Designing a minibinder against cyanophage Pam3 gp18

Our target is a protein containing the gp18 plug domain from the baseplate of the cyanophage Pam3, and the sequence here may be just one domain of it. The site is a patch of largely hydrophobic strands, bordered by more polar loops, the N-terminal segment and a short C-terminal helix.

Here is the target: MQVIPLQAIPNQRFNIVLNDQNCTLHLYQRRDYMFLDLSVDNVVIRQGMICLVNINLLNYPVNGFSGYLFFADNSDAGGTPVYDQLGSRYTLFYMTEEEANV

And here is our starting binder, 83 residues long: NPEFLSSEEIFRNPRLLRRVLRGMERALREAEEEAERGEEAEPAGYDSEDYGMSAEEAARMNRRINRRIYRAMLRLLERAERQ

A model of the two together, with the target as the first chain:
Amino acid sequence: MQVIPLQAIPNQRFNIVLNDQNCTLHLYQRRDYMFLDLSVDNVVIRQGMICLVNINLLNYPVNGFSGYLFFADNSDAGGTPVYDQLGSRYTLFYMTEEEANV
Amino acid sequence: NPEFLSSEEIFRNPRLLRRVLRGMERALREAEEEAERGEEAEPAGYDSEDYGMSAEEAARMNRRINRRIYRAMLRLLERAERQ
């Protein structure tokens, strides 16, 4: 399981290796919500995934990406991720499918 | 300079993990109650033609996946409490 390092800024795009998958994450604020775009090896997997806490952001299995991405609220209030509290209050996790099945 | 909590700050902090887990458990309970009332939301971006499942079946799978994630986080808390 990994914590994905984020900057507390309204728009960021970066590459990260998640379980040997060469991912590109684009995290961006639109009004009251943040959204995530995911690509693997320059192939778009999902775009416009709404960032809510306590759920798999992908909502259901996808072809070309293995594992789960989810936000947690470190305050237990069940808030909604906003850019200026990324990394402090809102943490993005990656979990492998194997880790979730044990 | 980042305002990040590090992996170690999170994974070795049982108080923080308990707060996270309480939020996750509440979210699971609310989703189950919504499903029982027939009020469950359709998963965003779901296309039944691509996966051969109804929106209701996809929502059940999503709840199952989220419960697995919760149990994995609970195992992480148990490890943090042993340290």
């Amino acid at each position: 399981m990994q914590v994905i390092p984020l900057q507390a800024i309204p728009n960021q795009r970066f590459n990260i290796v998640l379980n040997d998958q060469n991912c590109t994450l684009h995290l961006y604020q639109r009004r009251d919500y943040m959204f995530l775009d995911l690509s693997v090896d320059n192939v778009v997997i999902r775009q416009g995934m709404i960032c809510l806490v306590n759920i798999n952001l992908l909502n259901y299995p996808v072809n070309g990406f293995s594992g789960y991405l989810f936000f947690a609220d470190n305050s237990d209030a069940g808030g909604t991720p906003v850019y200026d509290q990324l990394g402090s209050r809102y943490t993005l996790f990656y979990m492998t499918e194997e880790e979730a099945n044990v | 300079n980042p305002e990040f909590l590090s992996s170690e700050e999170i994974f070795r902090n049982p108080r923080l993990l308990r707060r996270v887990l309480r939020g996750m458990e509440r979210a699971l309970r609310e989703a189950e109650e919504e499903a029982e009332r027939g009020e469950e939301a359709e998963p965003a971006g779901y296309d039944s033609e691509d996966y051969g499942m109804s929106a209701e079946e996809a929502a059940r799978m999503n709840r199952r996946i989220n419960r697995r994630i919760y149990r994995a986080m609970l195992r992480l808390l148990e490890r943090a409490e042993r340290q």

The binder has three helices. Its first helix and the loop before it lie near the target's N-terminus and Phe93. Its second runs past target Asn54 and the stretch from Ala72 to Asp76. A long loop then reaches target Tyr60, and the third helix crosses target Tyr68, Phe70 and Met95.

Every structure and every effect on binding here is computed with a model, and none is measured. Each design makes one or two swaps in the best binder so far, which I call the template, and is judged against it.

1. We begin with E3M in the binder's opening loop and R19M in its second helix, and the pair is predicted to be tolerated. Position 3 only grazes the target with either side chain. Met19 stays against target Asp76 but gives up the arginine's contact with Ser75 and its hydrogen bond to the Asn74 backbone, so those interactions appear dispensable here. With nothing gained, we keep the starting template.

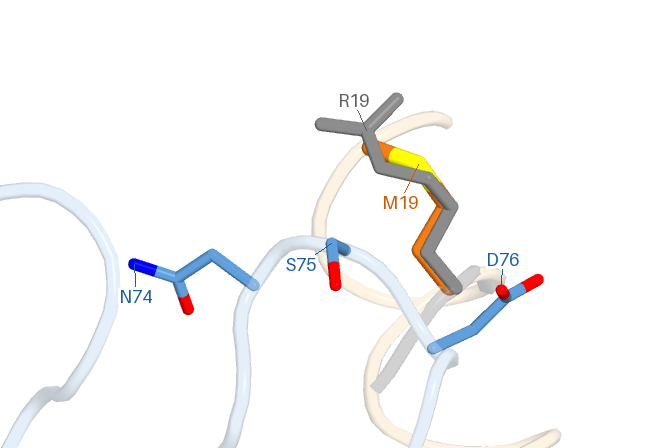
R19M beside target Asn74, Ser75 and Asp76, with the old side chain in gray, the new one in orange and the target's residues in blue. Here and below, any dashes link polar atoms that lie close in one sampled model; only those that persist from model to model count as bonds in the text.

2. Next comes G45D, in the long loop, and predicted affinity holds steady. Glycine hydrogen-bonds to target Tyr60 through its backbone, and aspartate does the same. The added side chain finds no partner of its own, and the swap is not kept.

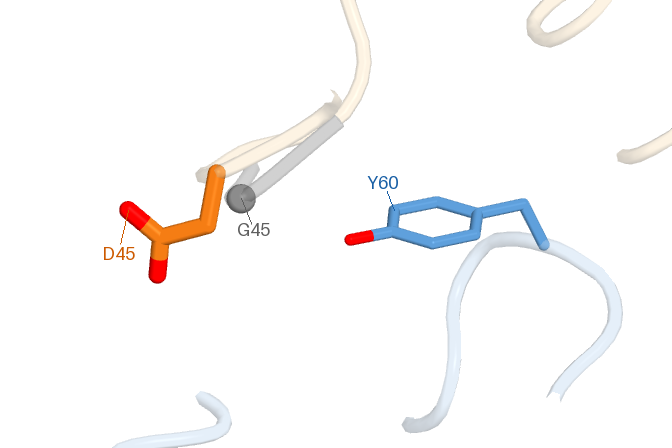
G45D shown with target Tyr60.

3. V20A, in the second helix, is predicted to weaken binding. Valine rests against target Ala72, whereas the smaller alanine hardly reaches it. Binder Phe11 also loses its contacts with target Val3 and Phe93. Trimming this side chain probably leaves the region underfilled, and the template stays as it is.

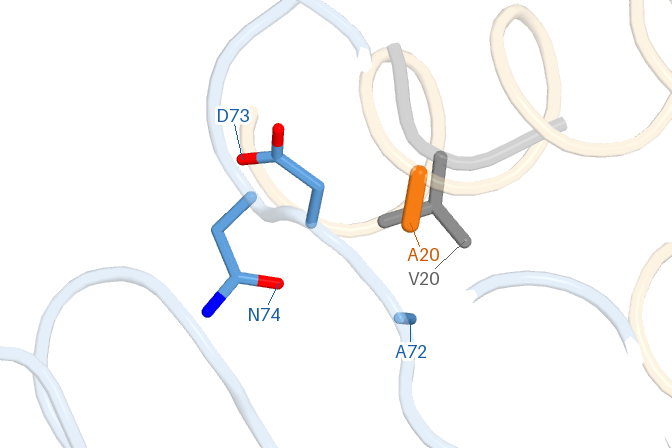
V20A with target Ala72, Asp73 and Asn74.

4. Now take R19H in the second helix with M73Y in the third: the modelled interface deteriorates sharply. The binder can no longer be placed reliably, so we have only the old contacts to reason from. Arg19 lies along the target's Asn74 loop, while Met73 nestles among target Met1, Phe70, Phe93 and Met95. A rigid, hydroxyl-bearing ring may fit poorly where flexible methionine sits, but we cannot separate its effect from the histidine's.

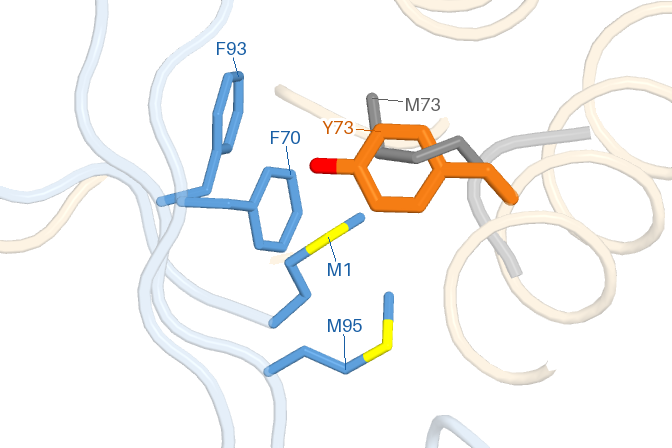
M73Y with target Met1, Phe70, Phe93 and Met95.

5. With I69E, in the third helix, predicted affinity decreases steeply. Isoleucine sits against target Asn56, Tyr68, Phe70 and Met95, and the glutamate design has no trustworthy bound arrangement. The likely reason is the cost of taking a charged group out of water and burying it among mostly nonpolar neighbours.

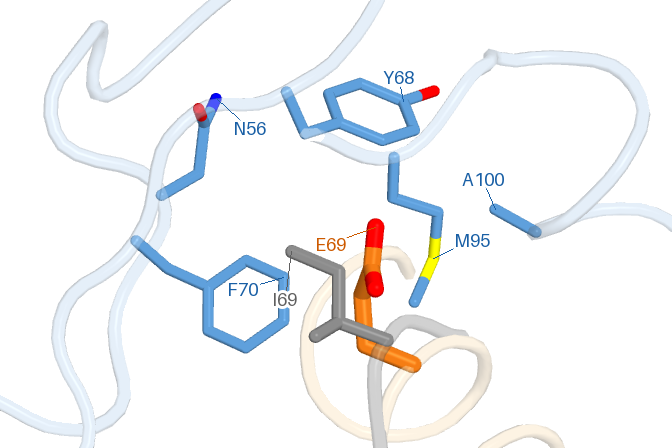
I69E laid onto the template's pose, with target Asn56, Tyr68, Phe70 and Met95.

6. One turn earlier in that helix, N66Y is predicted to be severely damaging. Asparagine touches target Ile55 and hydrogen-bonds to the backbone of Asn56. Tyrosine trades that bond for one to target Asn54, and new polar contacts appear elsewhere. But binder Met24 comes away from target Asn54 and Phe70, and binder Ile69 from target Asn56. The large ring seems to disturb the central packing more than the new bonds can repay.

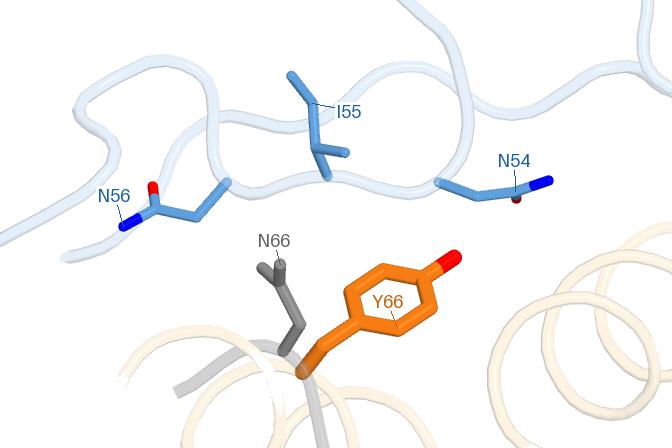
N66Y next to target Asn54, Ile55 and Asn56.

7. This design pairs F4E in the opening loop with M61W in the third helix, and the modelled interface improves. Where phenylalanine lies against target Leu6, Gln7 and Gly87, glutamate meets Pro5 and hydrogen-bonds to the Leu6 backbone. Where methionine touches only target Pro61, the broad tryptophan ring covers Asn59 and Tyr60 as well. Either change could account for the gain, which comes despite lost hydrogen bonds from the binder's long loop to target Asn59 and Arg46. Both swaps go into our new template.

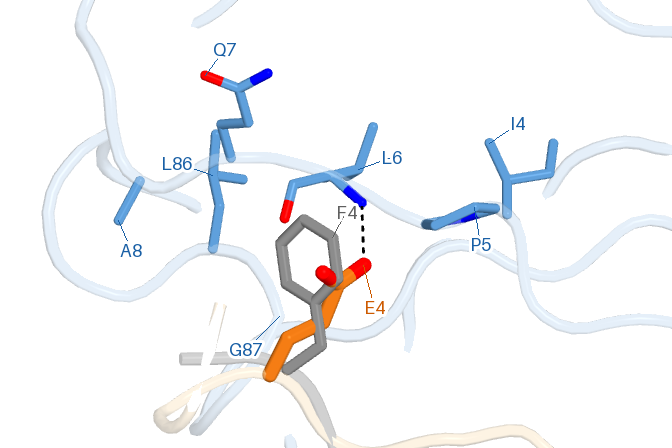
F4E with nearby target residues, including Pro5, Leu6, Gln7 and Gly87.

8. L5F in the opening loop, together with I69K in the third helix, is predicted to weaken binding greatly. Phe5 touches target Ser88 but lacks leucine's backbone hydrogen bond to Gly87. Lys69 still reaches target Phe70 and Met95 and bonds to the Ile55 backbone, yet loses Asn56 and Tyr68. Burying a charge at position 69 is again a plausible problem, though the loop swap may contribute.

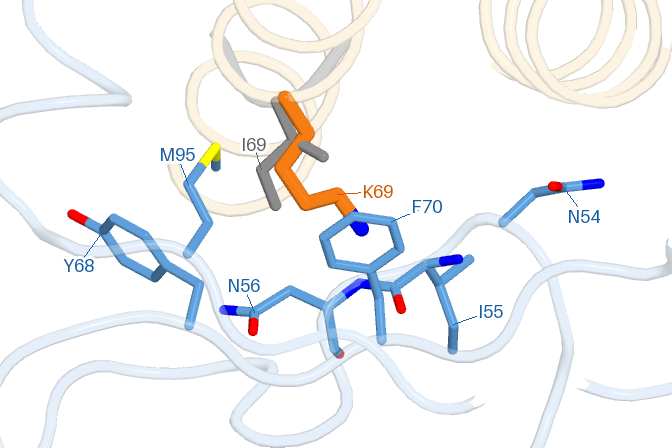
I69K with target Ile55, Asn56, Tyr68, Phe70 and Met95.

9. What about R68N, in the third helix? It is predicted to be tolerated. Like arginine, asparagine touches target Ala100 and hydrogen-bonds to Asn101, so this contact seems to need neither length nor positive charge. Binder Arg75 loses a hydrogen bond to the target's Val102 backbone at no evident cost. The template stands.

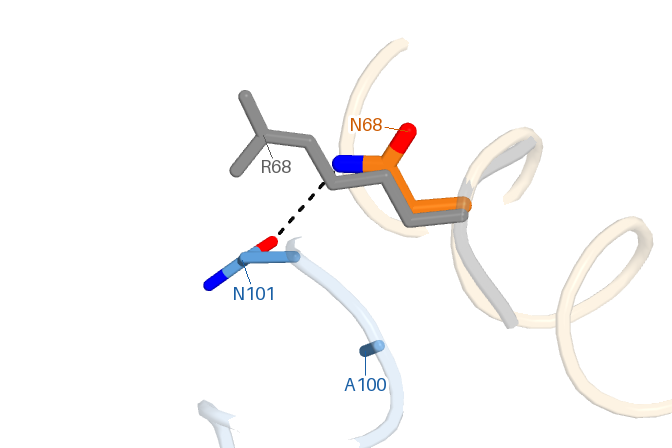
R68N beside target Ala100 and Asn101.

10. Back in the long loop, Y46F leaves predicted affinity about where it is. Both rings lean on target Tyr60, which suggests that the binder's hydroxyl adds little. We stay with tyrosine.

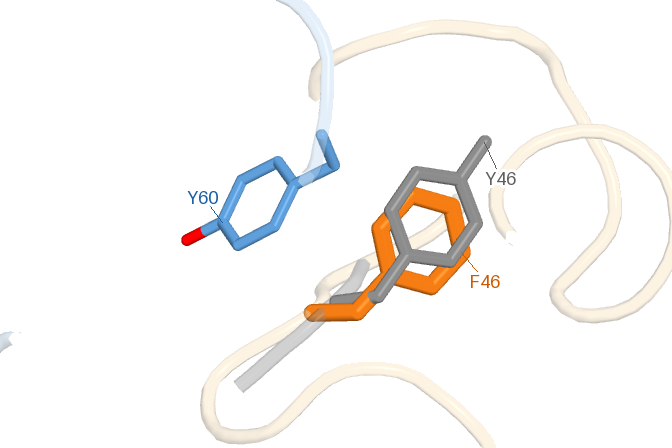
Y46F alongside target Tyr60.

11. V20Y, in the second helix, is predicted to strengthen binding. Tyrosine keeps valine's contact with target Ala72 and extends to Asp73, Asn74 and Phe93. Binder Arg19 also gains a hydrogen bond to target Asn74, although the first helix loses some contacts. Recall that alanine here lowers predicted affinity. Together, the two designs suggest a space worth filling, and a ring with a polar tip suits this boundary between an aromatic residue and a polar loop. This design becomes the template.

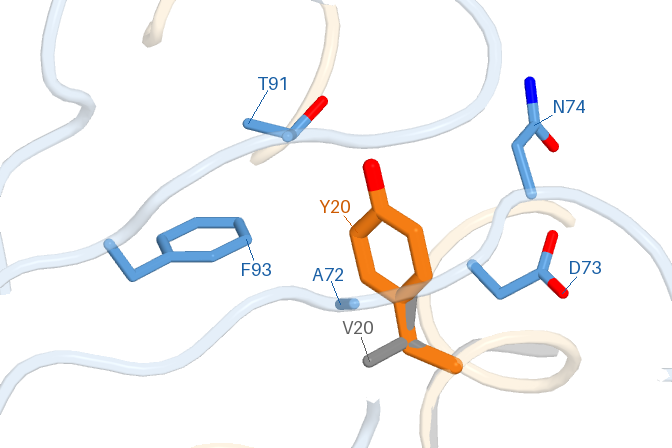
V20Y with target Ala72, Asp73, Asn74, Thr91 and Phe93.

12. We now combine G45D in the long loop with I65V in the third helix, and the modelled interface is about as good as before. This time Asp45 only skims target Tyr60, without the backbone hydrogen bond. Valine, a carbon smaller than isoleucine, still reaches target Asn56 and Tyr68. Neither swap is carried forward.

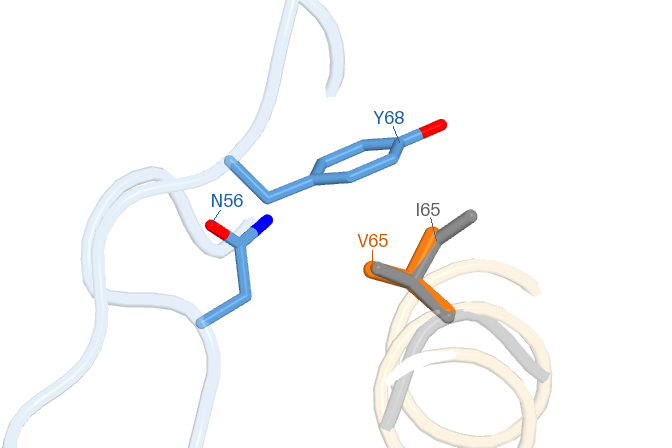
I65V with target Asn56 and Tyr68.

13. Pairing I65V with the loop swap Y46F is also predicted to be neutral. Phe46 keeps the contact with target Tyr60, and Val65 those with target Asn56 and Tyr68, as we might expect of conservative changes. Binder Ala72 and Arg75 pick up contacts near the target's C-terminus, but these bring no clear benefit, and the template is unchanged.

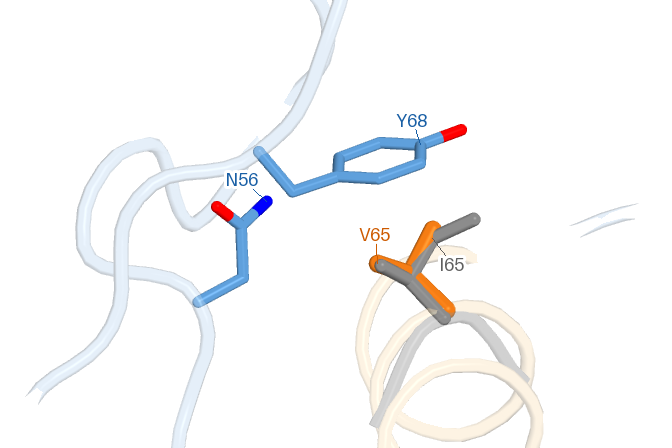
I65V in this design, again beside target Asn56 and Tyr68.

14. With R19D in the second helix and I69Y in the third, the modelled interface deteriorates drastically. No dependable pose emerges. Aspartate would replace Arg19's salt bridge to target Asp76 with a like charge, and tyrosine may be too bulky for Ile69's place against target Asn56, Phe70 and Met95. Either or both could be responsible.

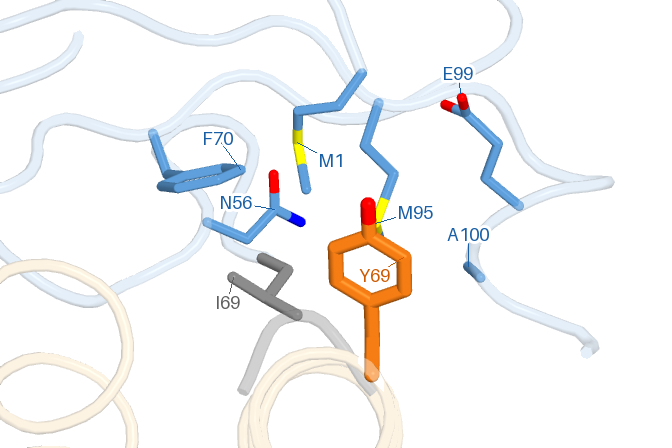
I69Y laid onto the template's pose, with target residues including Asn56, Phe70 and Met95.

15. A27T in the second helix and R68Y in the third are predicted to be tolerated together. Alanine scarcely reaches target Asn54, while threonine touches it and forms a hydrogen bond. Tyr68 stays against target Ala100 but loses the bond to Asn101. The gain and loss may cancel, or both may be minor, and we keep the template.

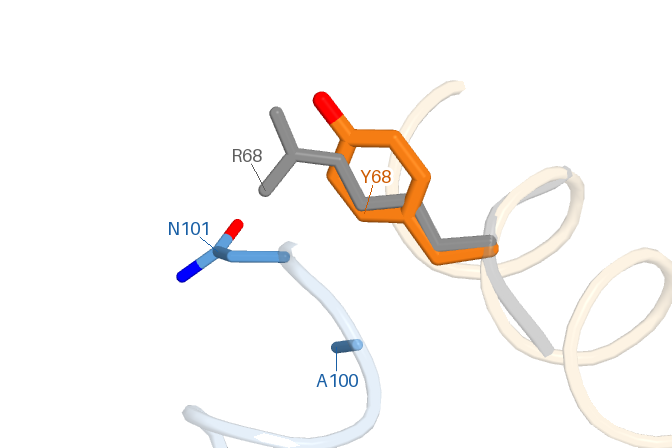
R68Y next to target Ala100 and Asn101.

16. Two swaps in the third helix, I65T and L76F, make little difference to predicted affinity. Threonine retains isoleucine's contact with target Tyr68 but not Asn56, and phenylalanine takes over leucine's contact with target Met1. Both positions appear to allow some variety in size, though neither swap is adopted.

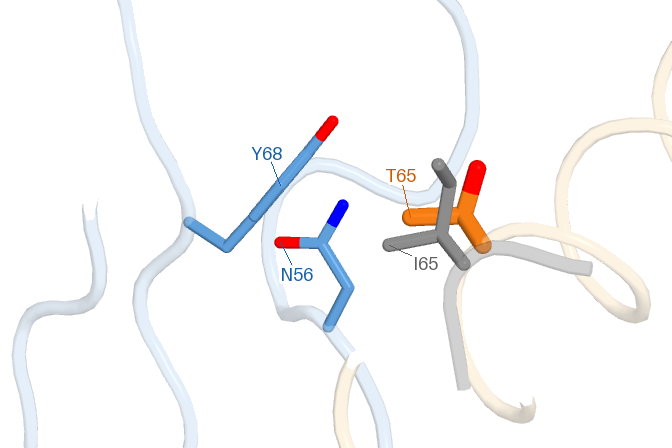
I65T with target Asn56 and Tyr68.

17. A44D, in the long loop, is predicted to leave binding much the same. Alanine and aspartate alike only brush target Asn59 and Tyr60, so the new charge can presumably stay in water. The template keeps its alanine.

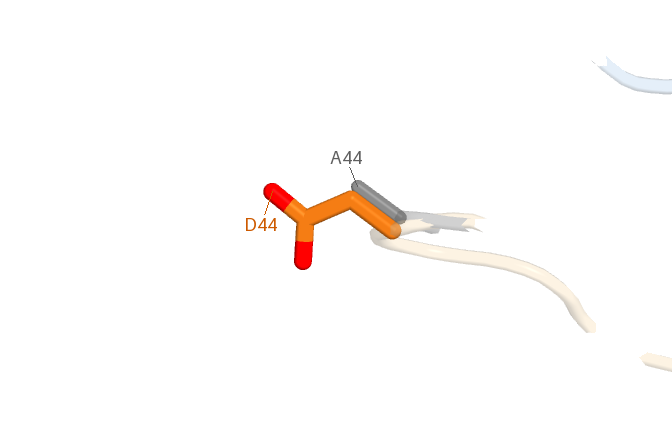
A44D, with no target residue close enough to be drawn.

18. Toward the end of the third helix, R75H is predicted to be tolerated. Arginine hydrogen-bonds to the backbone of target Glu99 and lies against Val102, whereas histidine makes no lasting contact with the target. These interactions at the rim apparently contribute little. Again the template stands.

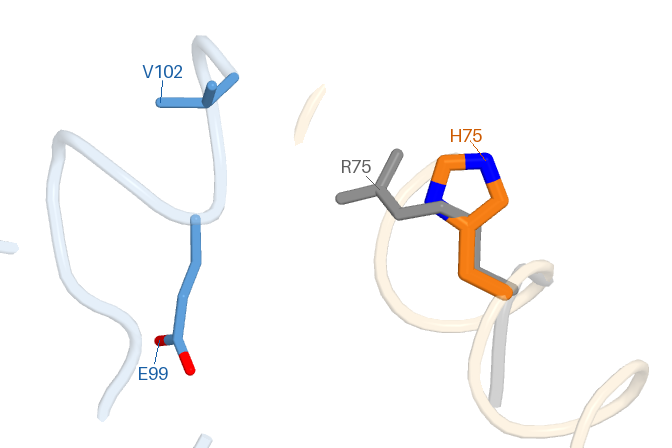
R75H with target Glu99 and Val102.

19. With M24S, in the second helix, predicted affinity decreases sharply. Methionine presses against target Asn54 and Phe70, but serine only grazes Asn54. Farther away, binder Glu4 loses its hold on target Pro5 and Leu6, and binder Arg19 its hydrogen bond to target Asn74. A short polar side chain probably leaves a gap over the target's hydrophobic patch, and the swap is discarded.

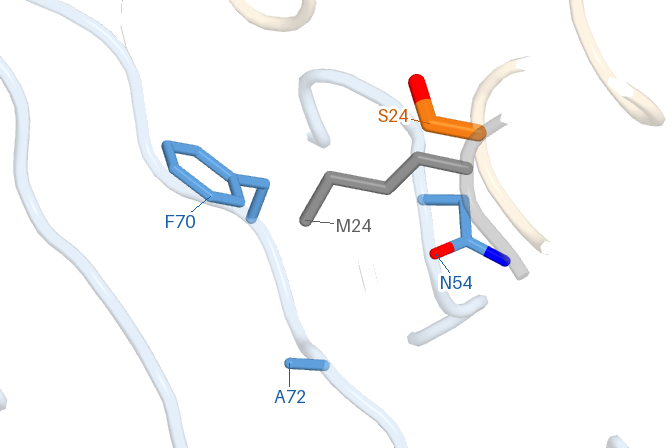
M24S with target Asn54, Phe70 and Ala72.

The best binder overall is therefore design 11, carrying F4E, V20Y and M61W. Its interface is modelled with confidence, and it is predicted to bind far better than the starting design.

Here is its sequence: NPEELSSEEIFRNPRLLRRYLRGMERALREAEEEAERGEEAEPAGYDSEDYGMSAEEAARWNRRINRRIYRAMLRLLERAERQ

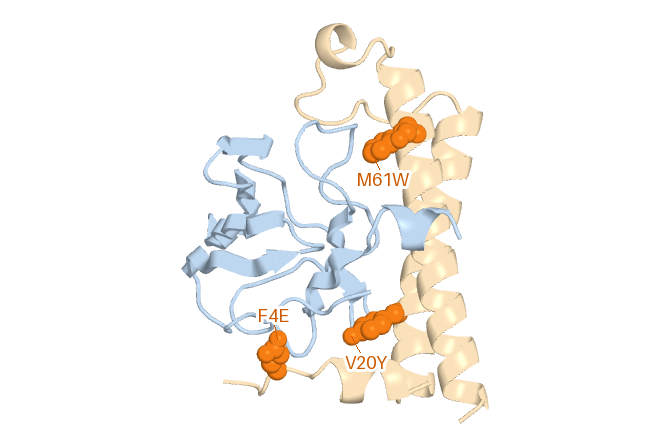
The whole final complex, with the target in pale blue, the binder in pale orange and the side chains that differ from the start as orange spheres.

So what does this target want from a binder? The predictions favor a closely fitted hydrophobic centre over target Phe70, Phe93 and Met95, supplied by binder Met24, Ile69 and probably Met73, with a compact Asn66 hydrogen-bonding to the target's backbone. Beside that centre, they favor a large aromatic side chain at binder position 20, where tyrosine reaches from target Phe93 to Asn74. They also favor binder Glu4 against the target's N-terminal segment and binder Trp61 over the target's Tyr60 loop, although the evidence for those two comes only as a pair.

The predictions argue against shrinking binder positions 20 or 24, putting a charge at 69, or placing a bulky ring at 66. Tyrosine at 69 or 73 is suspect too, but each is seen only alongside a swap at 19. Binder positions 44, 45, 46, 65, 68, 75 and 76 accept the swaps tried without predicted gain, so they offer room for variation as long as the centre stays filled and uncharged.